The target was the copper chaperone PCu(A)C.

Target sequence: MIISRFAFTVAGLALTCGAAIAQDYTAGPLKIEQPWTRATPAGAKVAGGYVAVTNTGATPDRLLGGSSDIAGKVEIHEMAVNNGVMTMRGLPDGVELKPGAKLELKPGGYHIMFMDLKRQLKEGETIKGTLTFEKAGPVPVEFSVQSVGARAPAEAHKH

Starting minibinder sequence: QSPAFLHDILIFFFLQRLYIRGDDALDRDTAENVEELLASYEIEFVPLSDRTYYARFRKRPPQ

Structure prediction before any mutation:
Amino acid sequence: MIISRFAFTVAGLALTCGAAIAQDYTAGPLKIEQPWTRATPAGAKVAGGYVAVTNTGATPDRLLGGSSDIAGKVEIHEMAVNNGVMTMRGLPDGVELKPGAKLELKPGGYHIMFMDLKRQLKEGETIKGTLTFEKAGPVPVEFSVQSVGARAPAEAHKH
Amino acid sequence: QSPAFLHDILIFFFLQRLYIRGDDALDRDTAENVEELLASYEIEFVPLSDRTYYARFRKRPPQ
């Protein structure tokens, strides 16, 4: 009797359900730091996406857009708030990353817009996406889902 | 843009309005009942052009 079981023992992964830590990525000269989003109310069809990108190279690049398996469409937007007036505009040509420049996507400013959300985003999840750059190309990333009112990705905890 | 899409854009603006002040202690129940909370605001929401939107929110006086 021959029992050919090659058990690749994935040692019992203590699944870290609900803990989502923003991560850092490198794509050629680009440093991509801590992609994150906010949890959404039930039935919401849009959400903002946020990240910091630094071009450490000598040539310009451009954030053109992205995609995600939880969204039907992804756009790049800019929001501004002045004297209680809020404006938001789409940037169909994306955002330039000049040599040495840091682009911060953040609430109240430049951001990714996840559109036609396929499900509610819940705090503690991660969502898969892609950031697309003109020179560096597509870069797979994970966005950590933070609290509904988050202004930044999760930081070191205090007791 | 469809009315459902424009409503979702309005909700996105409203959530930013509530949370841009940086209070991380914001009540998560507010997010669960955003439609009811929205009703206590006077709202100016105008699609200005393709992909350009304007919004302003003012708290209604108590009724």

All structures and binding effects described here were computed rather than measured, and would need to be confirmed by experiment.

Variant Tyr19Lys+Arg51Leu was predicted to be strongly affinity-lowering. In the starting binder, Tyr19 of the first helix lay against target Val148 and Gly149, while loop residue Arg51 formed a salt bridge with target Glu75 and a backbone hydrogen bond with Gly90. The changes removed an aromatic ring at one site and a positive charge at the other. No reliable bound arrangement emerged, and neither change could be blamed alone. The starting design remained the current lead.

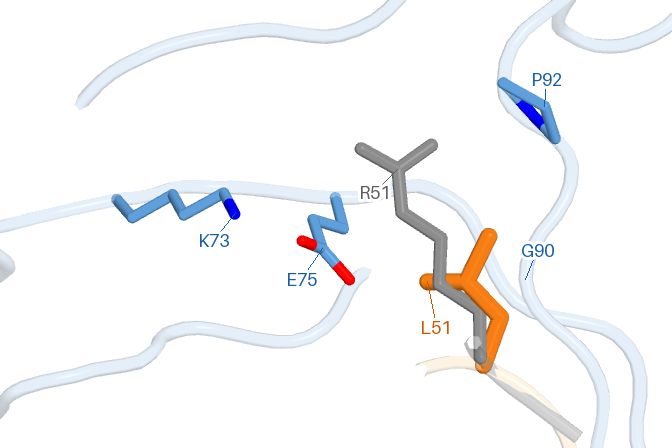
Arg51Leu near target Lys73, Glu75, Gly90 and Pro92, with the old side chain in gray, the new one in orange and target residues in blue. Throughout, dashed lines are the polar contacts of just the one model drawn; the text counts only contacts that most of the models share.

For Asp29Val, predicted binding to the target was higher. The aspartate, in a binder loop, had made no lasting contact, whereas valine settled against target Val148. A small branched hydrocarbon probably suited this nonpolar neighbor better than a carboxylate, which prefers to stay hydrated. Contacts also shifted along the first helix, where binder Asp8 gained a hydrogen bond to the backbone of target Lys45. This variant became the current lead.

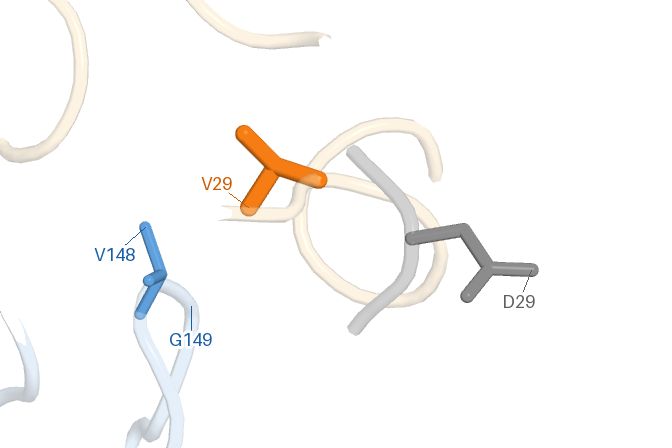
Asp29Val beside target Val148 and Gly149, with the old binder superimposed on the new pose.

In the Asp8Met+Thr52Gly variant, the modelled association was far weaker than in the current lead. Methionine in the first helix touched target Ala44 and Lys45 but lost aspartate's hydrogen bond to the Lys45 backbone. In the second strand, Thr52 had rested on target Arg89, which glycine only grazed. Glycine also tends to destabilize strands, so either change could have contributed.

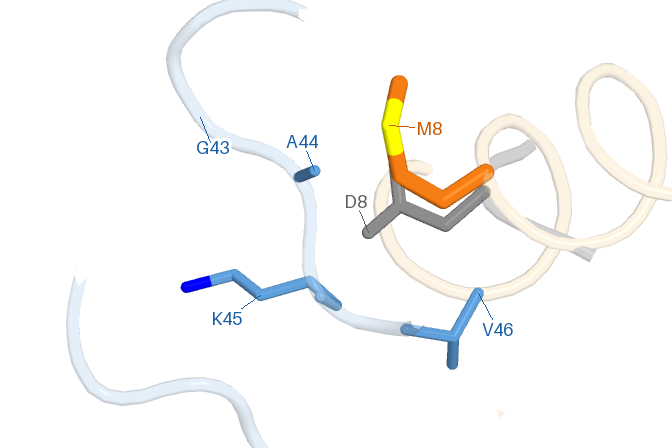
Asp8Met beside target Gly43, Ala44, Lys45 and Val46.

Following Leu26Ser+Arg56Tyr, the complex was predicted to be much less stable. Leu26, in the binder's second helix, had packed against target Gly149 and Arg151; serine offered only a hydrogen bond to Arg151. In the second strand, tyrosine lay against target Gly84 and Val85, which arginine had merely brushed. An exposed hydrogen bond may have been a poor exchange for leucine's packing, although this variant did not separate the changes.

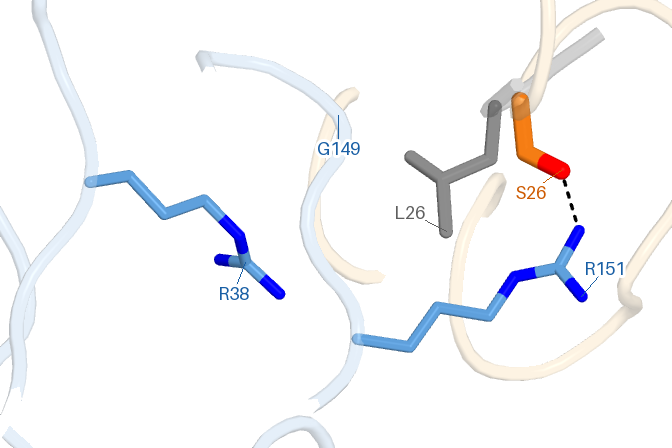
Leu26Ser with target Arg38, Gly149 and Arg151.

Thr30Asp could be thought of as a neutral change for predicted binding. Threonine and aspartate at this binder loop position both made only glancing contact with target Val148. The side chain apparently had little interaction to lose, and the added charge found no partner. The change was not carried forward.

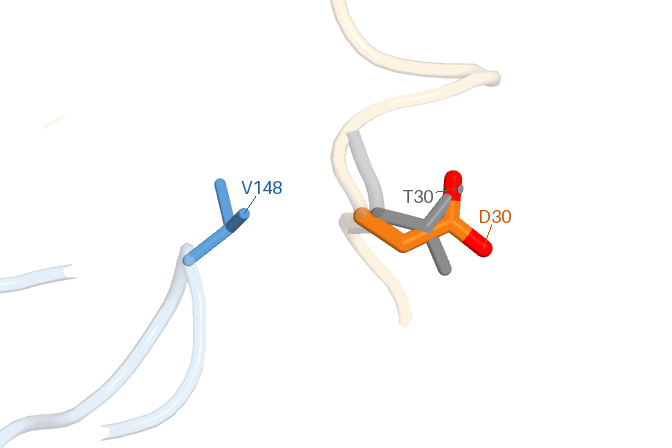
Thr30Asp near target Val148.

Following Phe12Glu, the binder was expected to hold the target about as tightly as the current lead. Phe12, in the first helix, had nestled among target Gly48, Met79, Met88, His111 and Met113. Glutamate still touched Met88 and Met113, and added hydrogen bonds to target Tyr50 and the Gly48 backbone. These polar interactions may have offset the lost ring, helped by binder Gln16 switching its hydrogen bonds from target Arg38 and Tyr50 to Gly108 and His111. The current lead kept Phe12.

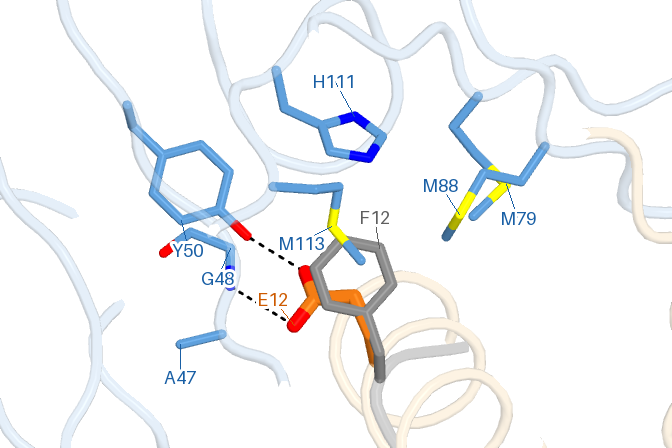
Phe12Glu among target Gly48, Tyr50, Met79, Met88, His111 and Met113.

Variant Leu26Asp+Arg56Val was classed by the predictions as affinity-lowering. Aspartate in the second helix gave up leucine's contacts with target Gly149 and Arg151, and formed no lasting salt bridge despite its complementary charge. Valine in the second strand made closer contact with target Val85 than arginine had. As with serine, lost packing at binder position 26 was a plausible but unisolated cause, and the pair was discarded.

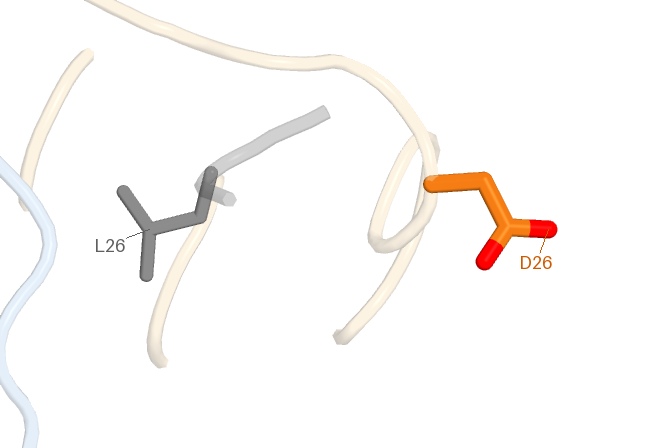
Leu26Asp, with the old binder superimposed on the new pose and no target residue near enough to draw.

For Phe12Gln+Ile20Phe, computed binding was far lower. Both changes lay in the first helix. Gln12 touched only target Val46 and Met113, giving up most of the ring's contacts without making the hydrogen bonds seen with glutamate. Phe20 met the same target residues as isoleucine, Val81 and Gly108. An uncompensated loss at position 12 was one likely explanation, though the extra bulk at position 20 might also have mattered.

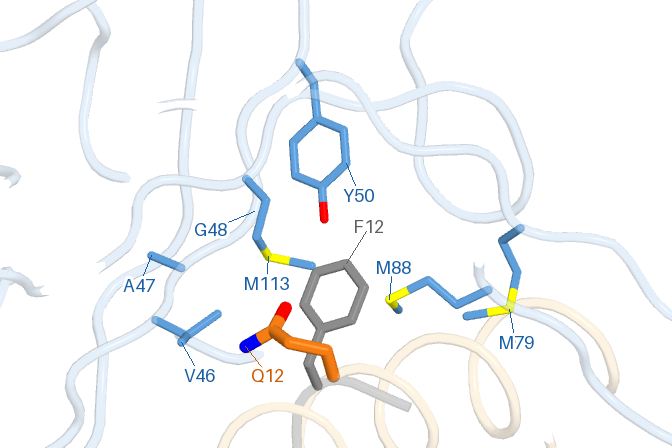
Phe12Gln among target Val46, Gly48, Tyr50, Met79, Met88 and Met113.

In the Asp8Ser+Tyr53Trp variant, the predicted association was stronger than in the current lead. Serine in the first helix preserved the hydrogen bond to the backbone of target Lys45 with a smaller, uncharged side chain. Tryptophan in the second strand retained tyrosine's backbone pairing and packing with target Met88, and also reached His77. Its larger ring plausibly covered more of that surface, but the credit belonged to the pair. Both changes joined Val29 in the current lead.

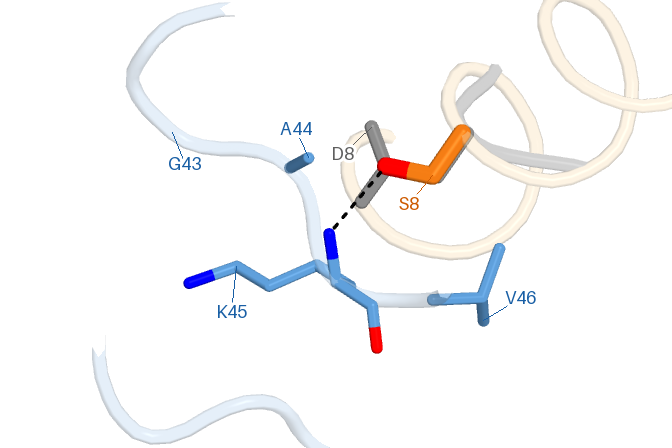
Asp8Ser beside target Gly43, Ala44, Lys45 and Val46.

Following Trp53Leu, the modelled complex was less stable. Leucine maintained the strand's backbone hydrogen bond with target Met88 but no longer packed against His77 or Met88. Nearby, binder Arg51 lost its salt bridge with target Glu75. This single change suggested that a broad aromatic side chain added something beyond backbone pairing, and Trp53 stayed.

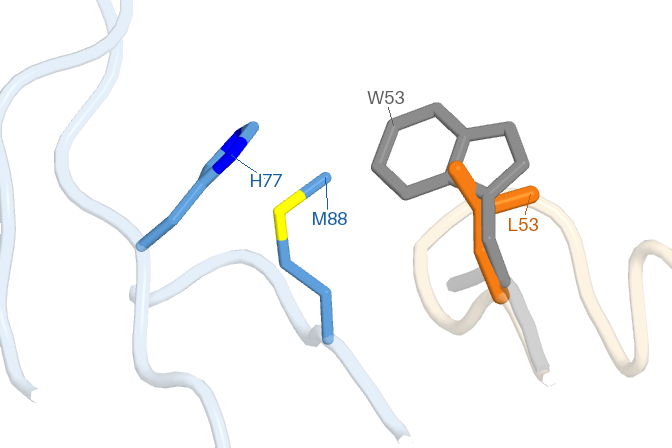
Trp53Leu beside target His77 and Met88.

Thr52Ile amounted to a neutral change for predicted binding and was not kept. Threonine in the second strand had rested on target Arg89, whereas isoleucine only skimmed Thr87, Met88 and Arg89. Both amino acids are beta-branched and favor strands, which may explain the tolerance. Binder Arg51 again lost its salt bridge with target Glu75, suggesting that this loss alone had not accounted for the Trp53Leu result.

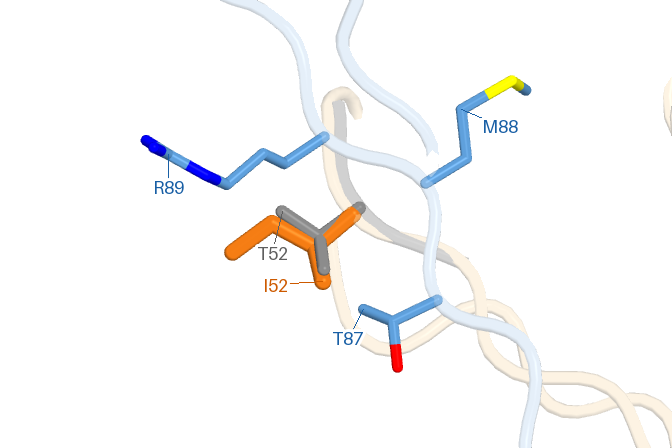
Thr52Ile alongside target Thr87, Met88 and Arg89.

Following Leu26Phe, the binder was expected to bind less tightly. Phenylalanine in the second helix kept leucine's contacts with target Gly149 and Arg151 and added Arg38 and Ala150. Elsewhere, binder Ile20 parted from target Val81, and binder Tyr54 from target Thr87. The local contacts did not explain the decline, though the larger ring may have disturbed the overall fit. Leucine was retained.

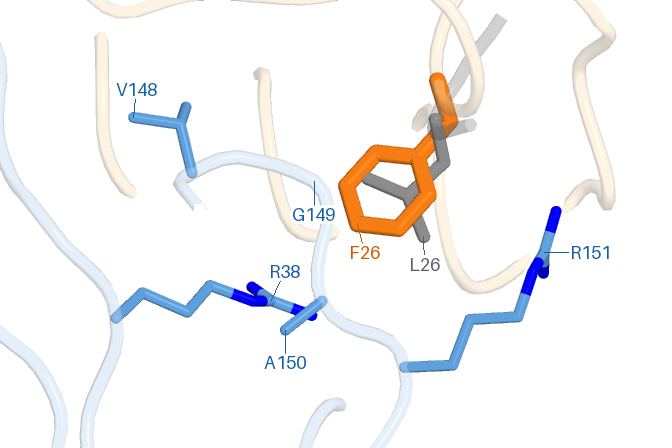
Leu26Phe with target Arg38, Val148, Gly149, Ala150 and Arg151.

Variant Phe12Trp+Arg51Lys was predicted to lower affinity sharply. Tryptophan in the first helix kept most of phenylalanine's neighbors, losing target Gly48 but hydrogen-bonding to Tyr50. Lysine in the loop preserved the salt bridge with target Glu75, yet lost the backbone hydrogen bond with Gly90 and sat near the positive charge of Lys73. Binder Trp53 also left target His77. Crowding by the larger ring, charge repulsion or both could have been responsible.

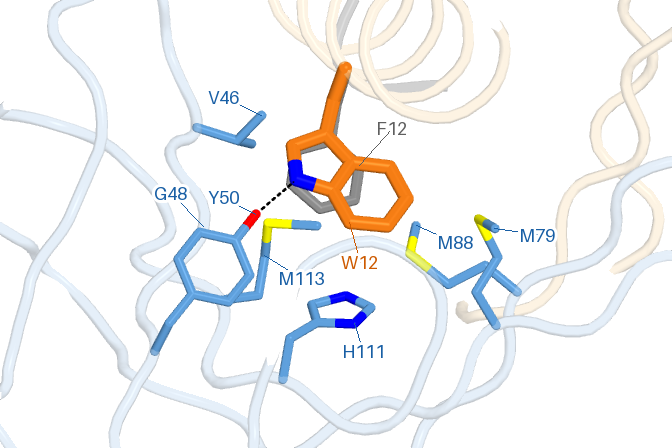
Phe12Trp among target Gly48, Tyr50, Met79, Met88, His111 and Met113.

For Val29Asn+Arg56Asn, predicted binding was much lower. In the current lead, loop residue Val29 lay against target Val148, while strand residue Arg56 only brushed target Asn83, Gly84 and Val85. The variant could not be placed reliably, so its contacts were unknown. A penalty for a polar residue at position 29 would agree with the earlier gain from valine, but asparagine might also have weakened the strand.

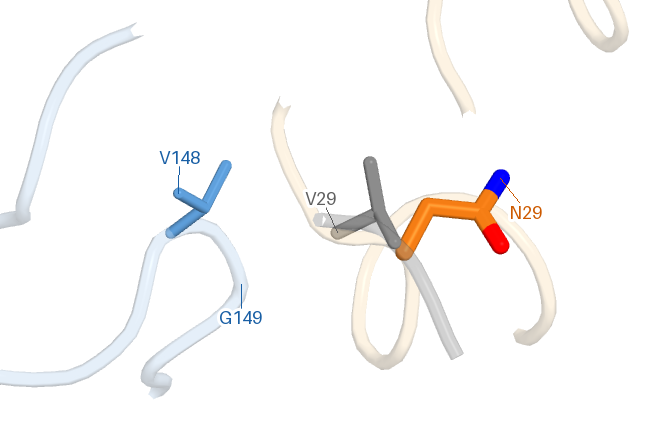
Val29Asn near target Val148 and Gly149, with the variant superimposed on the earlier design's pose.

In the Phe12Arg+Arg56Leu variant, the computed association was far weaker than in the current lead, and no dependable binding geometry was found. A long, positively charged arginine may have fitted poorly where Phe12 had sat among the target's methionines and His111. Leucine replaced a strand residue with only marginal target contact, making position 12 the likelier cause, though an unproven one.

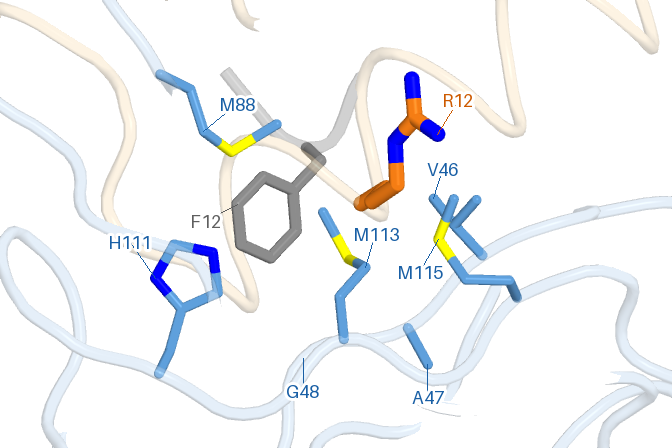
Phe12Arg near target Val46, Met88, His111, Met113 and Met115, with the variant superimposed on the earlier design's pose.

Following Phe13Val+Tyr54Leu, the complex was predicted to be about equally stable. Valine in the first helix lost target Thr87 but still reached Met79, Met86 and Met88. Leucine in the second strand touched target Val85 and Thr87, as tyrosine had. Smaller hydrophobic side chains therefore seemed adequate at these positions, at least in combination. Neither change was adopted.

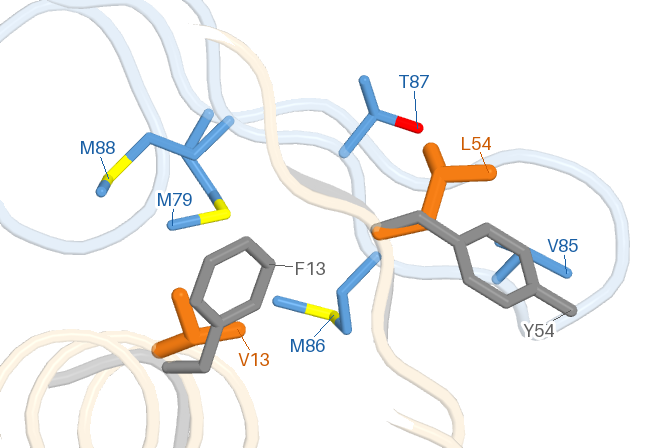
Phe13Val+Tyr54Leu with target Met79, Val85, Met86, Thr87 and Met88.

Arg56Tyr alone could be regarded as neutral for modelled binding. Tyrosine in the second strand turned arginine's glancing approach into packing against target Gly84 and Val85, with no net benefit, so Arg56 stayed. The result pointed to serine as the main liability in Leu26Ser+Arg56Tyr, although that pair had been tested on an earlier lead.

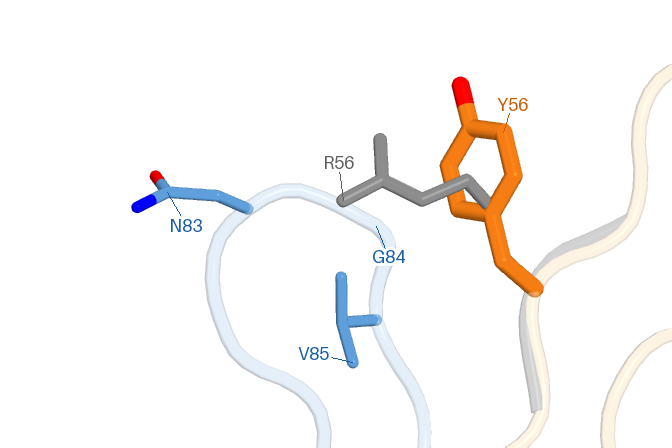
Arg56Tyr beside target Asn83, Gly84 and Val85.

Following Tyr19Trp, the binder was expected to bind about as tightly as the current lead. Tyrosine in the first helix had by then come to rest on target Pro107 and Arg151; tryptophan kept these and added Trp36, Arg38 and Tyr50. However, binder Gln16 lost its hydrogen bond to target Arg38, and binder Ile20 traded target Val81 for Pro107. Gains and losses may have cancelled, and Tyr19 was kept.

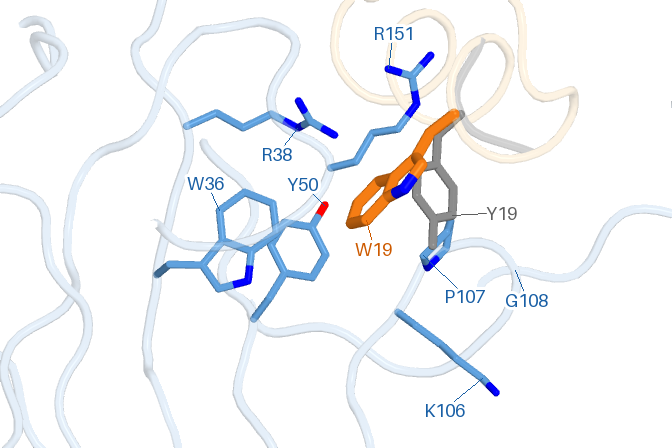
Tyr19Trp among target Trp36, Arg38, Tyr50, Pro107 and Arg151.

Variant Gln16Asp was computed to be severely affinity-lowering. Glutamine in the first helix had hydrogen-bonded to target Arg38 and lain against Met79 and Pro107, whereas the variant yielded no trustworthy bound structure. Other variants had lost the Arg38 bond without penalty, so that loss was an insufficient explanation. Aspartate may instead have been too short to reach alternative partners, leaving a charge beside nonpolar surface.

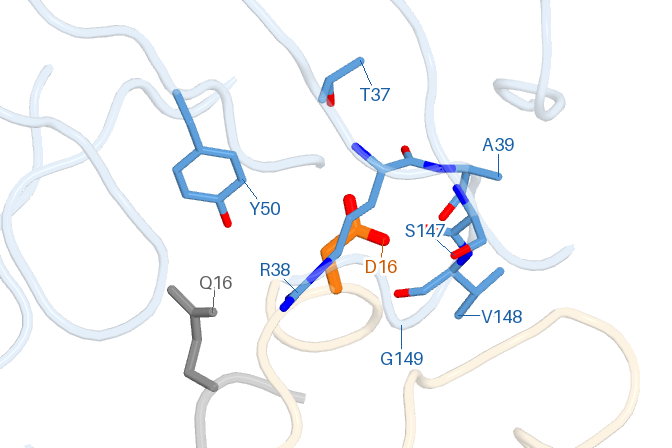
Gln16Asp near target Arg38, Tyr50 and Val148, with the variant superimposed on the earlier design's pose.

The best design overall carried Asp8Ser+Asp29Val+Tyr53Trp. It was predicted to bind far better than the starting design, and its interface was modelled with confidence.

Final minibinder sequence: QSPAFLHSILIFFFLQRLYIRGDDALDRVTAENVEELLASYEIEFVPLSDRTWYARFRKRPPQ

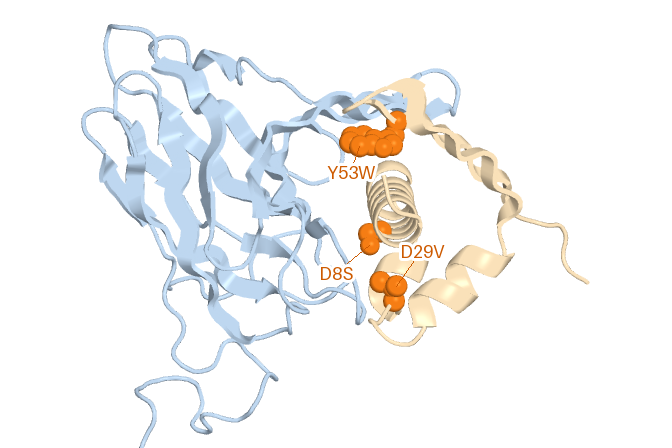
The final complex, with the target in pale blue, the binder in pale orange and side chains that differ from the start as orange spheres.

Taken together, the predictions favored a binder that laid a largely hydrophobic helix across the target's methionine-rich surface and paired a strand with the backbone of target Met86 and Met88. Binder Phe5, Ile9, Phe12 and Phe13 formed that helical face. Position 12 accepted phenylalanine or a hydrogen-bonded glutamate, position 16 favored glutamine over aspartate, and position 8 suited a small polar residue able to bond to the backbone of target Lys45. Beyond that helix, the favored residues were a large aromatic at position 53 against target His77 and Met88, a compact hydrophobe at 29 against target Val148, and leucine at 26 against target Gly149 and Arg151.

The clearest changes to avoid were aspartate at binder position 16, phenylalanine at 26 and leucine at 53, each of which lowered predicted binding alone. Paired changes also cast doubt on polar residues at 26 and 29, on glutamine, arginine or tryptophan at 12, and on methionine at 8, lysine at 19, glycine at 52 and replacements for Arg51. Positions 13, 19, 30, 52, 54 and 56 each tolerated a substitution without gain, and touching more of the target did not by itself improve predicted binding.